The binder covers a largely helical face of a hemerythrin domain-containing protein from Chloracidobacterium sp., where leucines and phenylalanines lie among arginines and aspartates. The binder itself is a 79-residue helical miniprotein. Nothing here has been assayed: the structures and all effects on binding are a model's predictions.

Target sequence: MKNIIELLDLHSDLESMFLTHQRALLRFEFPKALELLNDYERCLLVHMQDEENILIPIYEQQAVVERGGNARLLLDDHKRMCNILELFKEQIELLTTDDEPDTRLLMLLDREAFYKRLCTHHDMREQQYLYPKLDAILSDEEKAALLGRITTDFEIEAT

Starting binder sequence: SDEDEILMLLSQINQVKDELMFKLQDNHPGLDIEDDKEMEGFFNSILENPDEEEEKLIEEAAKKIIKLYIKIYKIIKRR

In silico complex, binder last:
Amino acid sequence: MKNIIELLDLHSDLESMFLTHQRALLRFEFPKALELLNDYERCLLVHMQDEENILIPIYEQQAVVERGGNARLLLDDHKRMCNILELFKEQIELLTTDDEPDTRLLMLLDREAFYKRLCTHHDMREQQYLYPKLDAILSDEEKAALLGRITTDFEIEAT
Amino acid sequence: SDEDEILMLLSQINQVKDELMFKLQDNHPGLDIEDDKEMEGFFNSILENPDEEEEKLIEEAAKKIIKLYIKIYKIIKRR
Repeated sequence: MKNIIELLDLHSDLESMFLTHQRALLRFEFPKALELLNDYERCLLVHMQDEENILIPIYEQQAVVERGGNARLLLDDHKRMCNILELFKEQIELLTTDDEPDTRLLMLLDREAFYKRLCTHHDMREQQYLYPKLDAILSDEEKAALLGRITTDFEIEAT
Repeated sequence: SDEDEILMLLSQINQVKDELMFKLQDNHPGLDIEDDKEMEGFFNSILENPDEEEEKLIEEAAKKIIKLYIKIYKIIKRR
């Protein structure tokens, strides 16, 4: 990995993990769906922490920030994503004891569709602002050093 | 498969929601679409007190979304 923009490949991996979680929901395998959601969340948190601790501080200090690319918006997105995942875990726990899970599952799937939309909009901010700006202002040596600190290979059960 | 169909229908619901939001924004060219708080306030005010055009757009989108939800629910029920 040579350029910051290549971190978009991690977004594809996370999206695939979330889809694997959703397929378990659709199969009514609710304890497994919760396990898969926890796995997704763990990998997502690592990725977001790398961005918040390594990339965003540089972006704030060295880049002219357009309104849609404000670092505050990126951080707010991360907080919203984490909060929503906690609500999903609560709903899945309720599904495991629900005698008639169909309505709760439908409502959860709708909220998960909203979550995926939020992730897409957030990923587009990073694709349009954060990653390209860092690629433009950092030398090849600086990019290599930063990418060496970032987790780019999740040891996960996304199969 | 049923799983693929449900995921596709959910994606179509999102697309209908996106088209509605785009049309509502079009009627308000002074709106800062990059300000999340301004956008949230804008949509909340429309939901509380839509004009005749906005009400029509919302009703059309709602009919499509309800039809898609009914399709999803039927698939879930037959499992």

At the start, the binder's first helix runs past target Arg23, Leu26, Leu109 and Arg117. Its third helix lies against target Asp102, Leu106 and Asp110, while a loop and the beginning of its second helix reach toward target Arg67, Gly68 and Arg125. Each design mutates the current lead, initially this starting binder, and is compared with it.

## Design 1: L7K

The modeled complex suggests that L7K greatly loosens binding. In the lead, binder Leu7 rests against target Leu26 from the first helix. With lysine there, no reliable binding arrangement emerges. A likely reason is the cost of bringing a charge into a nonpolar contact, close to the positive target Arg23.

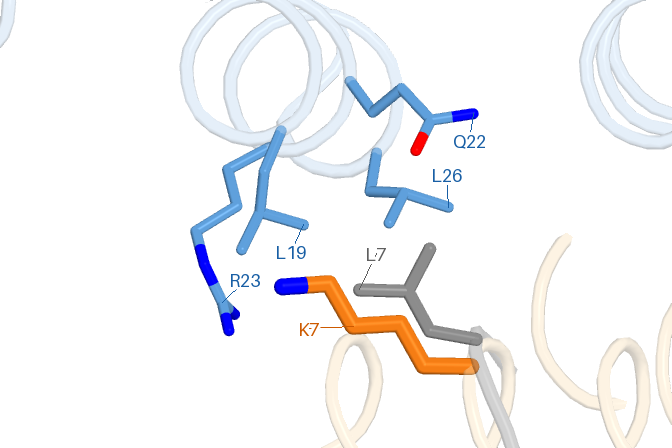
L7K laid onto the earlier design's pose near target Leu19, Gln22, Arg23 and Leu26, with the old side chain gray, the new one orange and target residues blue. Throughout, dashed lines are the polar contacts of just the one model drawn; only those that persist from model to model count as bonds in the text.

## Design 2: N14R + M21L + E34L + D36R

N14R + M21L + E34L + D36R is predicted to weaken binding. Binder Arg14 gives up the asparagine's hydrogen bond to the backbone of target Ala113 and, though it meets target Phe114, sits beside the like charge of target Arg117. Binder Arg36 loses the aspartate's salt bridge to target Arg125. Binder Leu34 moves from target Gly68 to Leu118 and His121, while binder position 21 remains peripheral. Adding arginines against an arginine-rich surface may be the trouble, but no single mutation can be blamed.

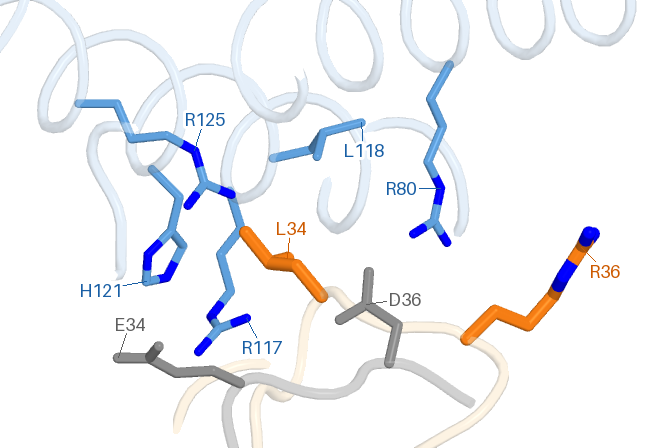
E34L and D36R near target Arg80, Arg117, Leu118, His121 and Arg125, with the old binder laid onto the new pose.

## Design 3: D36E

With D36E, predicted binding is essentially unaffected. Binder Asp36, in the second helix, pairs with target Arg125 but lies near the negative target Asp77. The longer glutamate pairs with target Arg80 instead, apparently an even exchange.

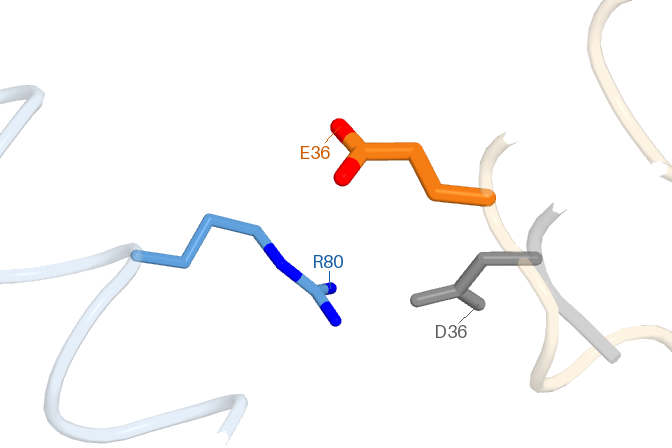
D36E beside target Arg80, with the old binder laid onto the new pose.

## Design 4: L7M + D32N + E34R + Y69F

The model suggests that L7M + D32N + E34R + Y69F loosens binding severely. The mutations alter the binder side chain facing target Leu26, remove the loop's acids near target Arg67 and Gly68, and delete the hydroxyl that bonds to target Asp110. The complex cannot be placed with confidence, so there are no new contacts to apportion the loss.

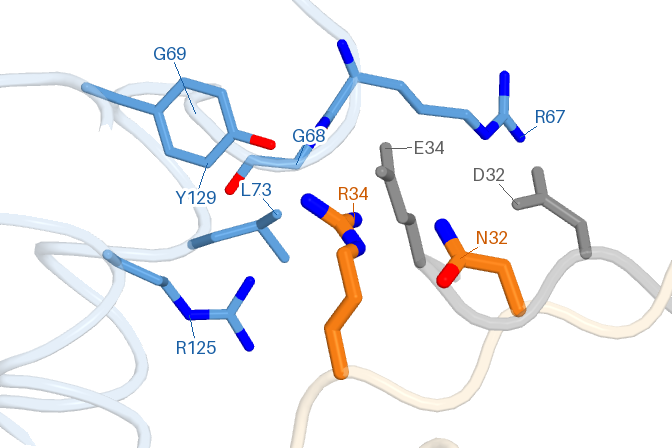
E34R and D32N laid onto the earlier design's pose near target Arg67, Gly68, Leu73 and Arg125.

## Design 5: E3D

E3D has no appreciable effect on computed binding. Binder Glu3, early in the first helix, forms salt bridges with target Arg23 and Arg27. The shorter aspartate keeps the Arg27 bridge and still touches target Leu26, which seems to suffice. The starting binder remains the lead.

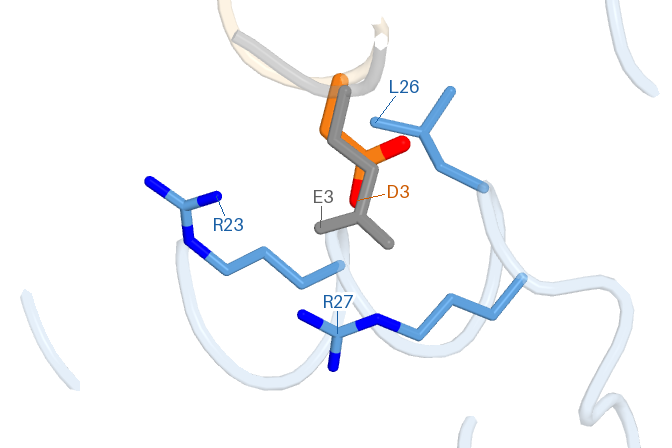
E3D beside target Arg23, Leu26 and Arg27.

## Design 6: K17R

With K17R, predicted binding improves. Both lysine and arginine reach from the binder's first helix to form a salt bridge with target Asp110, and binder Leu10 now also touches target Ala113. The gain may reflect a snugger seating of the helix, since the charge pairing is unchanged. This design becomes the current lead.

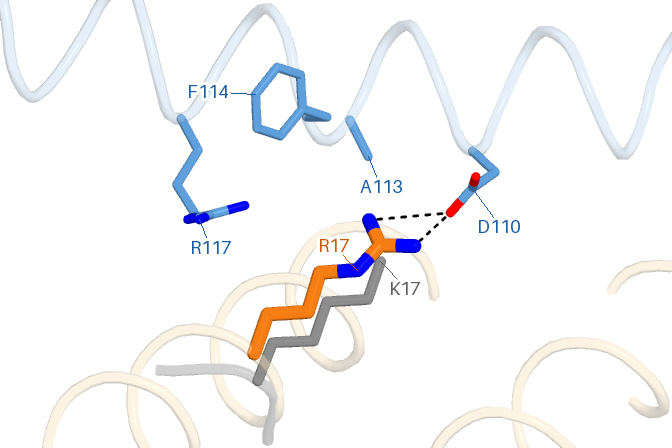
K17R among target Asp110, Ala113, Phe114 and Arg117.

## Design 7: E34Y

The modeled complex suggests that E34Y leaves binding about where it is. Binder Glu34, in the loop, touches target Gly68 and pairs with target Arg125. Tyrosine instead lies against target Arg117 and His121, its backbone bonding to target Arg80, while binder Asp32 loses hold of target Arg67. The new contacts appear only to offset the old.

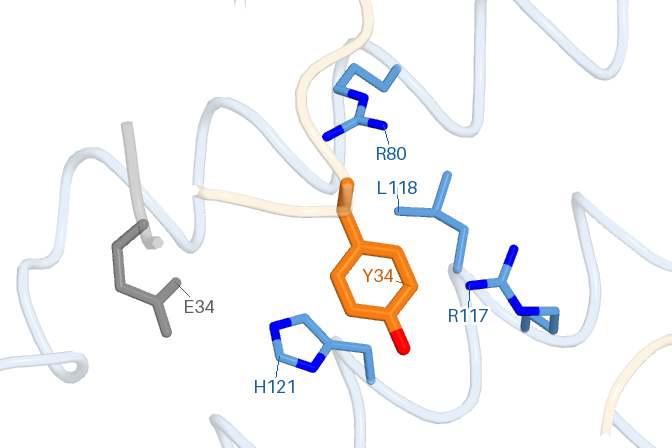
E34Y near target Arg80, Arg117, Leu118 and His121, with the old binder laid onto the new pose.

## Design 8: R17L

R17L is predicted to have little effect on binding. Binder Leu17 cannot form the salt bridge with target Asp110, but it rests against target Arg117. That bridge therefore seems replaceable by packing. The lead keeps its arginine.

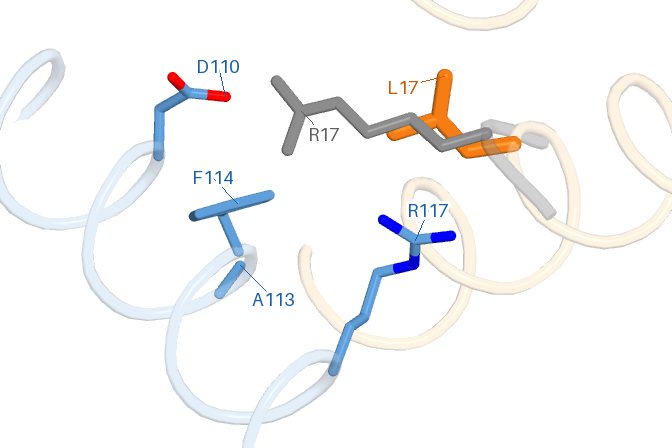
R17L among target Asp110, Ala113, Phe114 and Arg117.

## Design 9: Y69R

As for Y69R, binding is expected to improve. Binder Tyr69, in the third helix, donates a hydrogen bond to target Asp110. Arginine turns this into a salt bridge, and the added charge complementarity plausibly accounts for the gain. The current lead now carries K17R and Y69R.

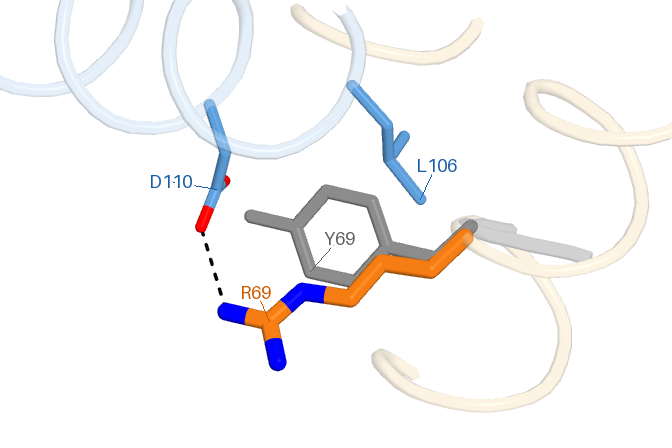
Y69R beside target Leu106 and Asp110.

## Design 10: I72F

The model indicates that I72F sharply loosens binding. Binder Ile72 sits against target Leu106, and the phenylalanine variant finds no dependable placement. Both side chains are hydrophobic, so shape is the probable cause: a rigid ring may not fit between the third helix and the target's leucines.

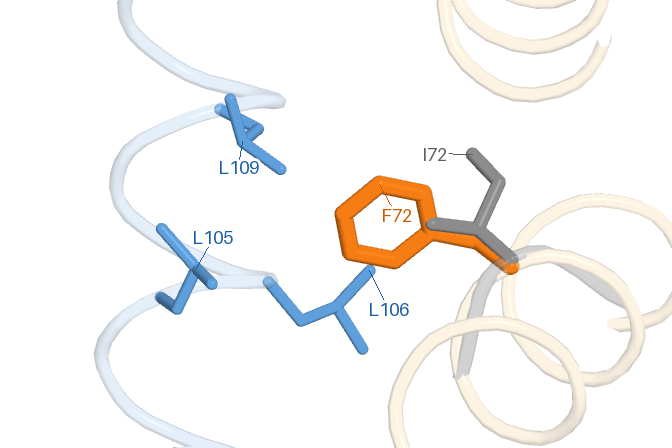
I72F laid onto the earlier design's pose near target Leu105, Leu106 and Leu109.

## Design 11: D36F

D36F has no clear effect on predicted binding. Binder position 36 surrenders its salt bridge to target Arg125, escapes the repulsion of target Asp77, and settles its ring against target Phe114, Leu118 and His121. Binder Glu34 meanwhile leaves target Gly68 for Tyr129. The changes seem to balance, and the mutation is not retained.

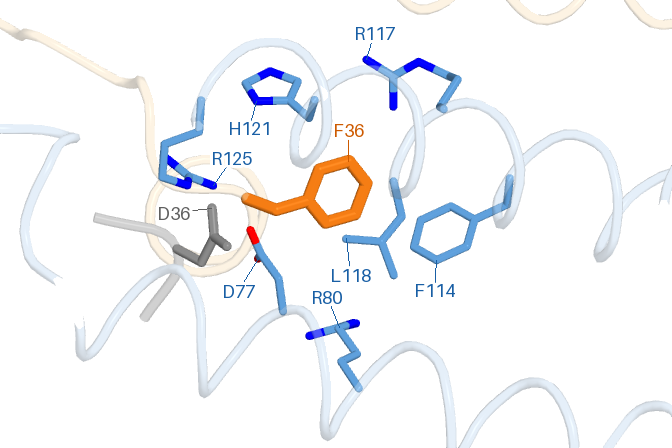
D36F among target Asp77, Phe114, Leu118, His121 and Arg125.

## Design 12: I76L

With I76L, computed binding is much the same. Binder Ile76, late in the third helix, nestles against target Phe28, Asp102, Leu105 and Leu106. Leucine drops the Asp102 contact but keeps the hydrophobic partners, which are presumably the ones that matter.

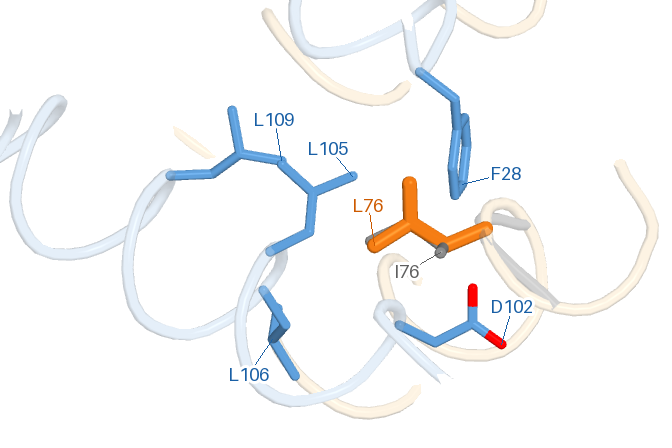
I76L among target Phe28, Asp102, Leu105 and Leu106.

## Design 13: E34D

The modeled complex suggests that E34D does not change binding. In the current lead, binder Glu34 touches target Gly68 and hydrogen-bonds through its backbone to target Arg125. Aspartate does the same, so shortening the side chain appears to cost nothing.

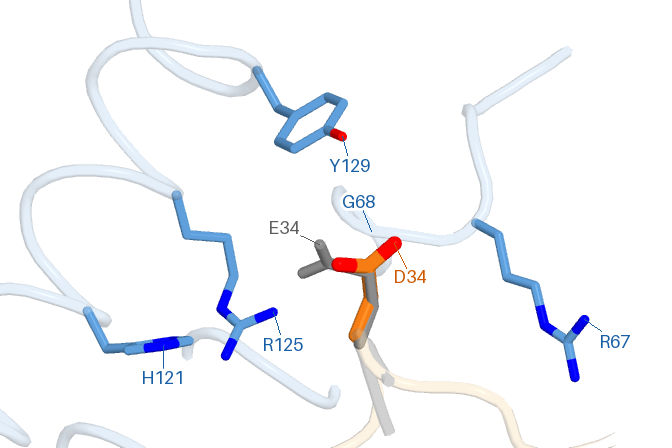
E34D near target Arg67, Gly68 and Arg125.

## Design 14: E3Y + I13R + D36Y + Y73V

E3Y + I13R + D36Y + Y73V is predicted to weaken binding drastically. The binder adopts a different orientation. Its position 3 loses the salt bridges to target Arg23 and Arg27, its position 73 leaves target Asp102 and Leu106, and its new Arg13 finds no lasting partner. Of the new side chains, only Tyr36 engages, at target Arg111 and Phe114. Losing contacts on the first and third helices together may dislodge the binder, though the effects cannot be separated.

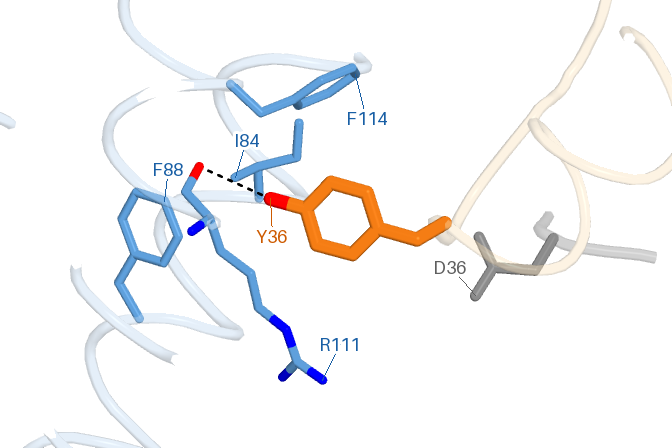
D36Y near target Ile84, Phe88, Arg111 and Phe114, with the old binder laid onto the new pose.

## Design 15: E34R

Under E34R, predicted binding holds steady. Binder Arg34 keeps the backbone bond to target Arg125 and gains a hydrogen bond to target Gln128, while the salt bridges of binder Asp32 and Asp36 lapse. Even charge reversal is tolerated here, so E34R alone is unlikely to explain the loss in design 4.

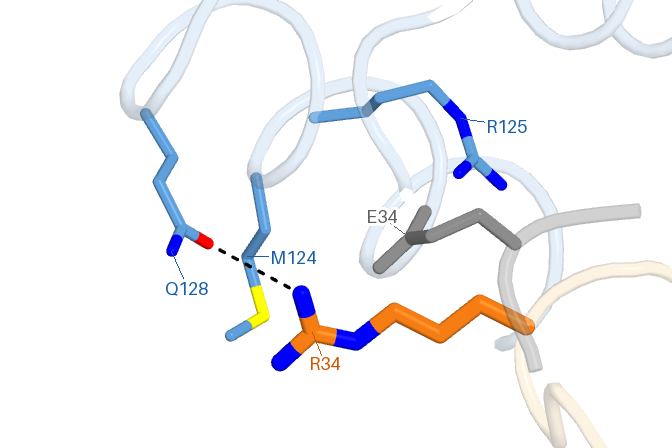
E34R near target Met124, Arg125 and Gln128, with the old binder laid onto the new pose.

## Design 16: E34S

The model suggests that E34S leaves binding unchanged. Binder Ser34 hydrogen-bonds to the backbone of target Gly68, which the glutamate merely touches, and preserves its own backbone bond to target Arg125. This loop position seems to ask little of its side chain.

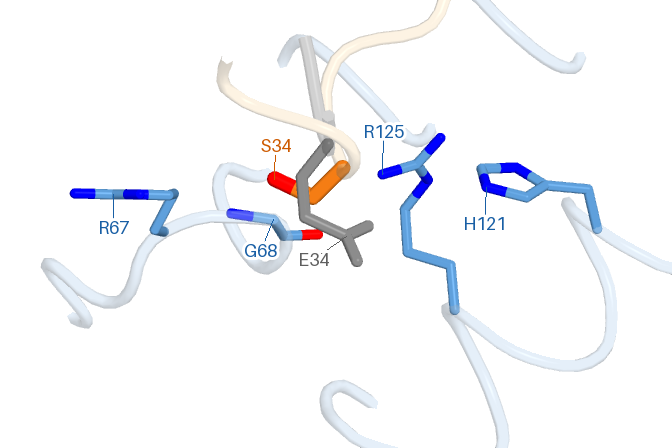
E34S near target Arg67, Gly68 and Arg125.

## Design 17: E34D + D35S + D36F + R69H

E34D + D35S + D36F + R69H is predicted to improve binding greatly. Binder Asp34 adds a salt bridge to target Arg67. Binder Ser35 gives up the aspartate's bridge to target Arg72 and only grazes the surface. Binder Phe36 trades the Arg125 bridge for a seat among target Phe114, Arg117, Leu118 and His121. Binder His69 exchanges a salt bridge for a hydrogen bond to target Asp110 and also meets target Leu106.

E34D and D36F are each neutral alone, so the gain presumably comes from D35S, R69H or cooperation among the mutations. All four pass into the current lead.

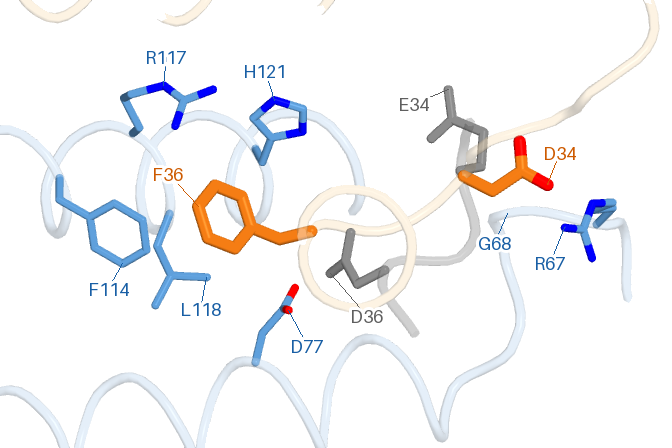
D36F and E34D near target Arg67, Gly68, Phe114, Arg117, Leu118 and His121, with the old binder laid onto the new pose.

## Design 18: I76L

When I76L is made on this lead, computed binding is unaffected. Binder Leu76 again lets go of target Asp102 while holding target Phe28, Leu105 and Leu106. The site apparently accepts either branched aliphatic side chain, and isoleucine stays.

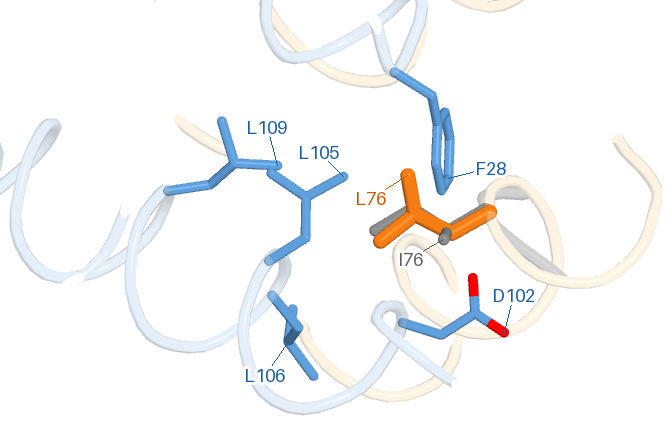
I76L among target Phe28, Asp102, Leu105 and Leu106.

## Design 19: L10Q

The modeled complex suggests that L10Q loosens binding by a wide margin. Binder Leu10 lies against target Leu109 and Ala113. Glutamine still touches Ala113 but replaces the Leu109 packing with a hydrogen bond to that residue's backbone. Farther off, binder Glu3 loses its bridge to target Arg23, and binder His69 leaves target Leu106. The new bond probably cannot repay the cost of burying a polar amide in place of leucine.

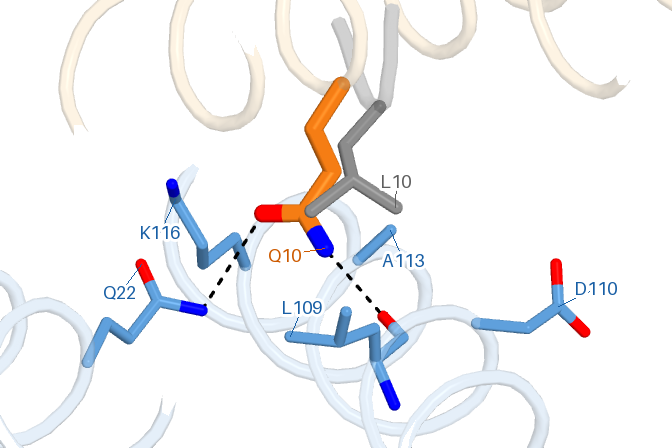
L10Q near target Gln22, Leu109, Asp110, Ala113 and Lys116.

## What the target asks of a binder

The best binder is design 17, which carries K17R + E34D + D35S + D36F + R69H, with histidine standing where the starting binder has Tyr69. Its interface is modeled with confidence, and it is predicted to bind far better than the starting binder.

Final binder sequence: SDEDEILMLLSQINQVRDELMFKLQDNHPGLDIDSFKEMEGFFNSILENPDEEEEKLIEEAAKKIIKLHIKIYKIIKRR

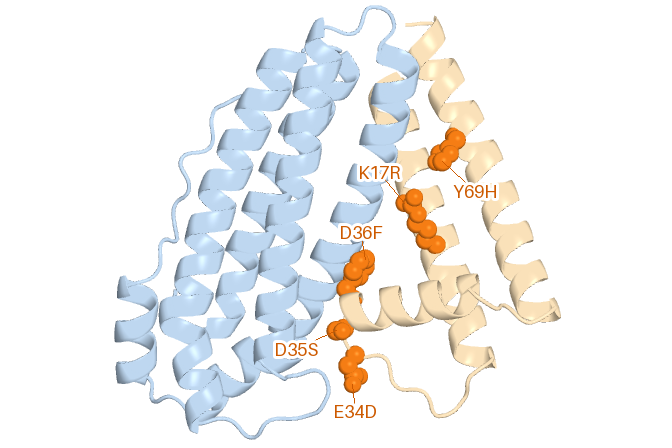
The whole final complex, with the target pale blue, the binder pale orange and side chains that differ from the start shown as orange spheres.

Above all, the predictions favor well-fitted aliphatic side chains on the target's nonpolar surface: binder Leu7 against target Leu19 and Leu26, binder Leu10 against target Leu109 and Ala113, and binder Ile72 against target Leu106. Binder position 76 takes isoleucine or leucine beside target Phe28 and Leu105. Charge at binder position 7, an amide at 10 and an aromatic ring at 72 each bring a large predicted loss.

Around this core, the predictions favor a hydrogen-bond donor at binder position 69 for target Asp110, either arginine or, in the final combination, histidine. At binder position 17, arginine is preferred to lysine, though leucine does about as well. Either acid serves at binder position 3, facing target Arg27. Binder Asn14 and Tyr73 are prudent to keep, although they are replaced only in combination.

The loop region is more permissive. Binder position 34 accepts acidic, basic, small and aromatic side chains, and position 36 accepts an acid or phenylalanine. The strongest predicted binding comes when binder Asp34, Ser35 and Phe36 appear together with His69, with the acid at target Arg67 and the ring against target Phe114, Leu118 and His121.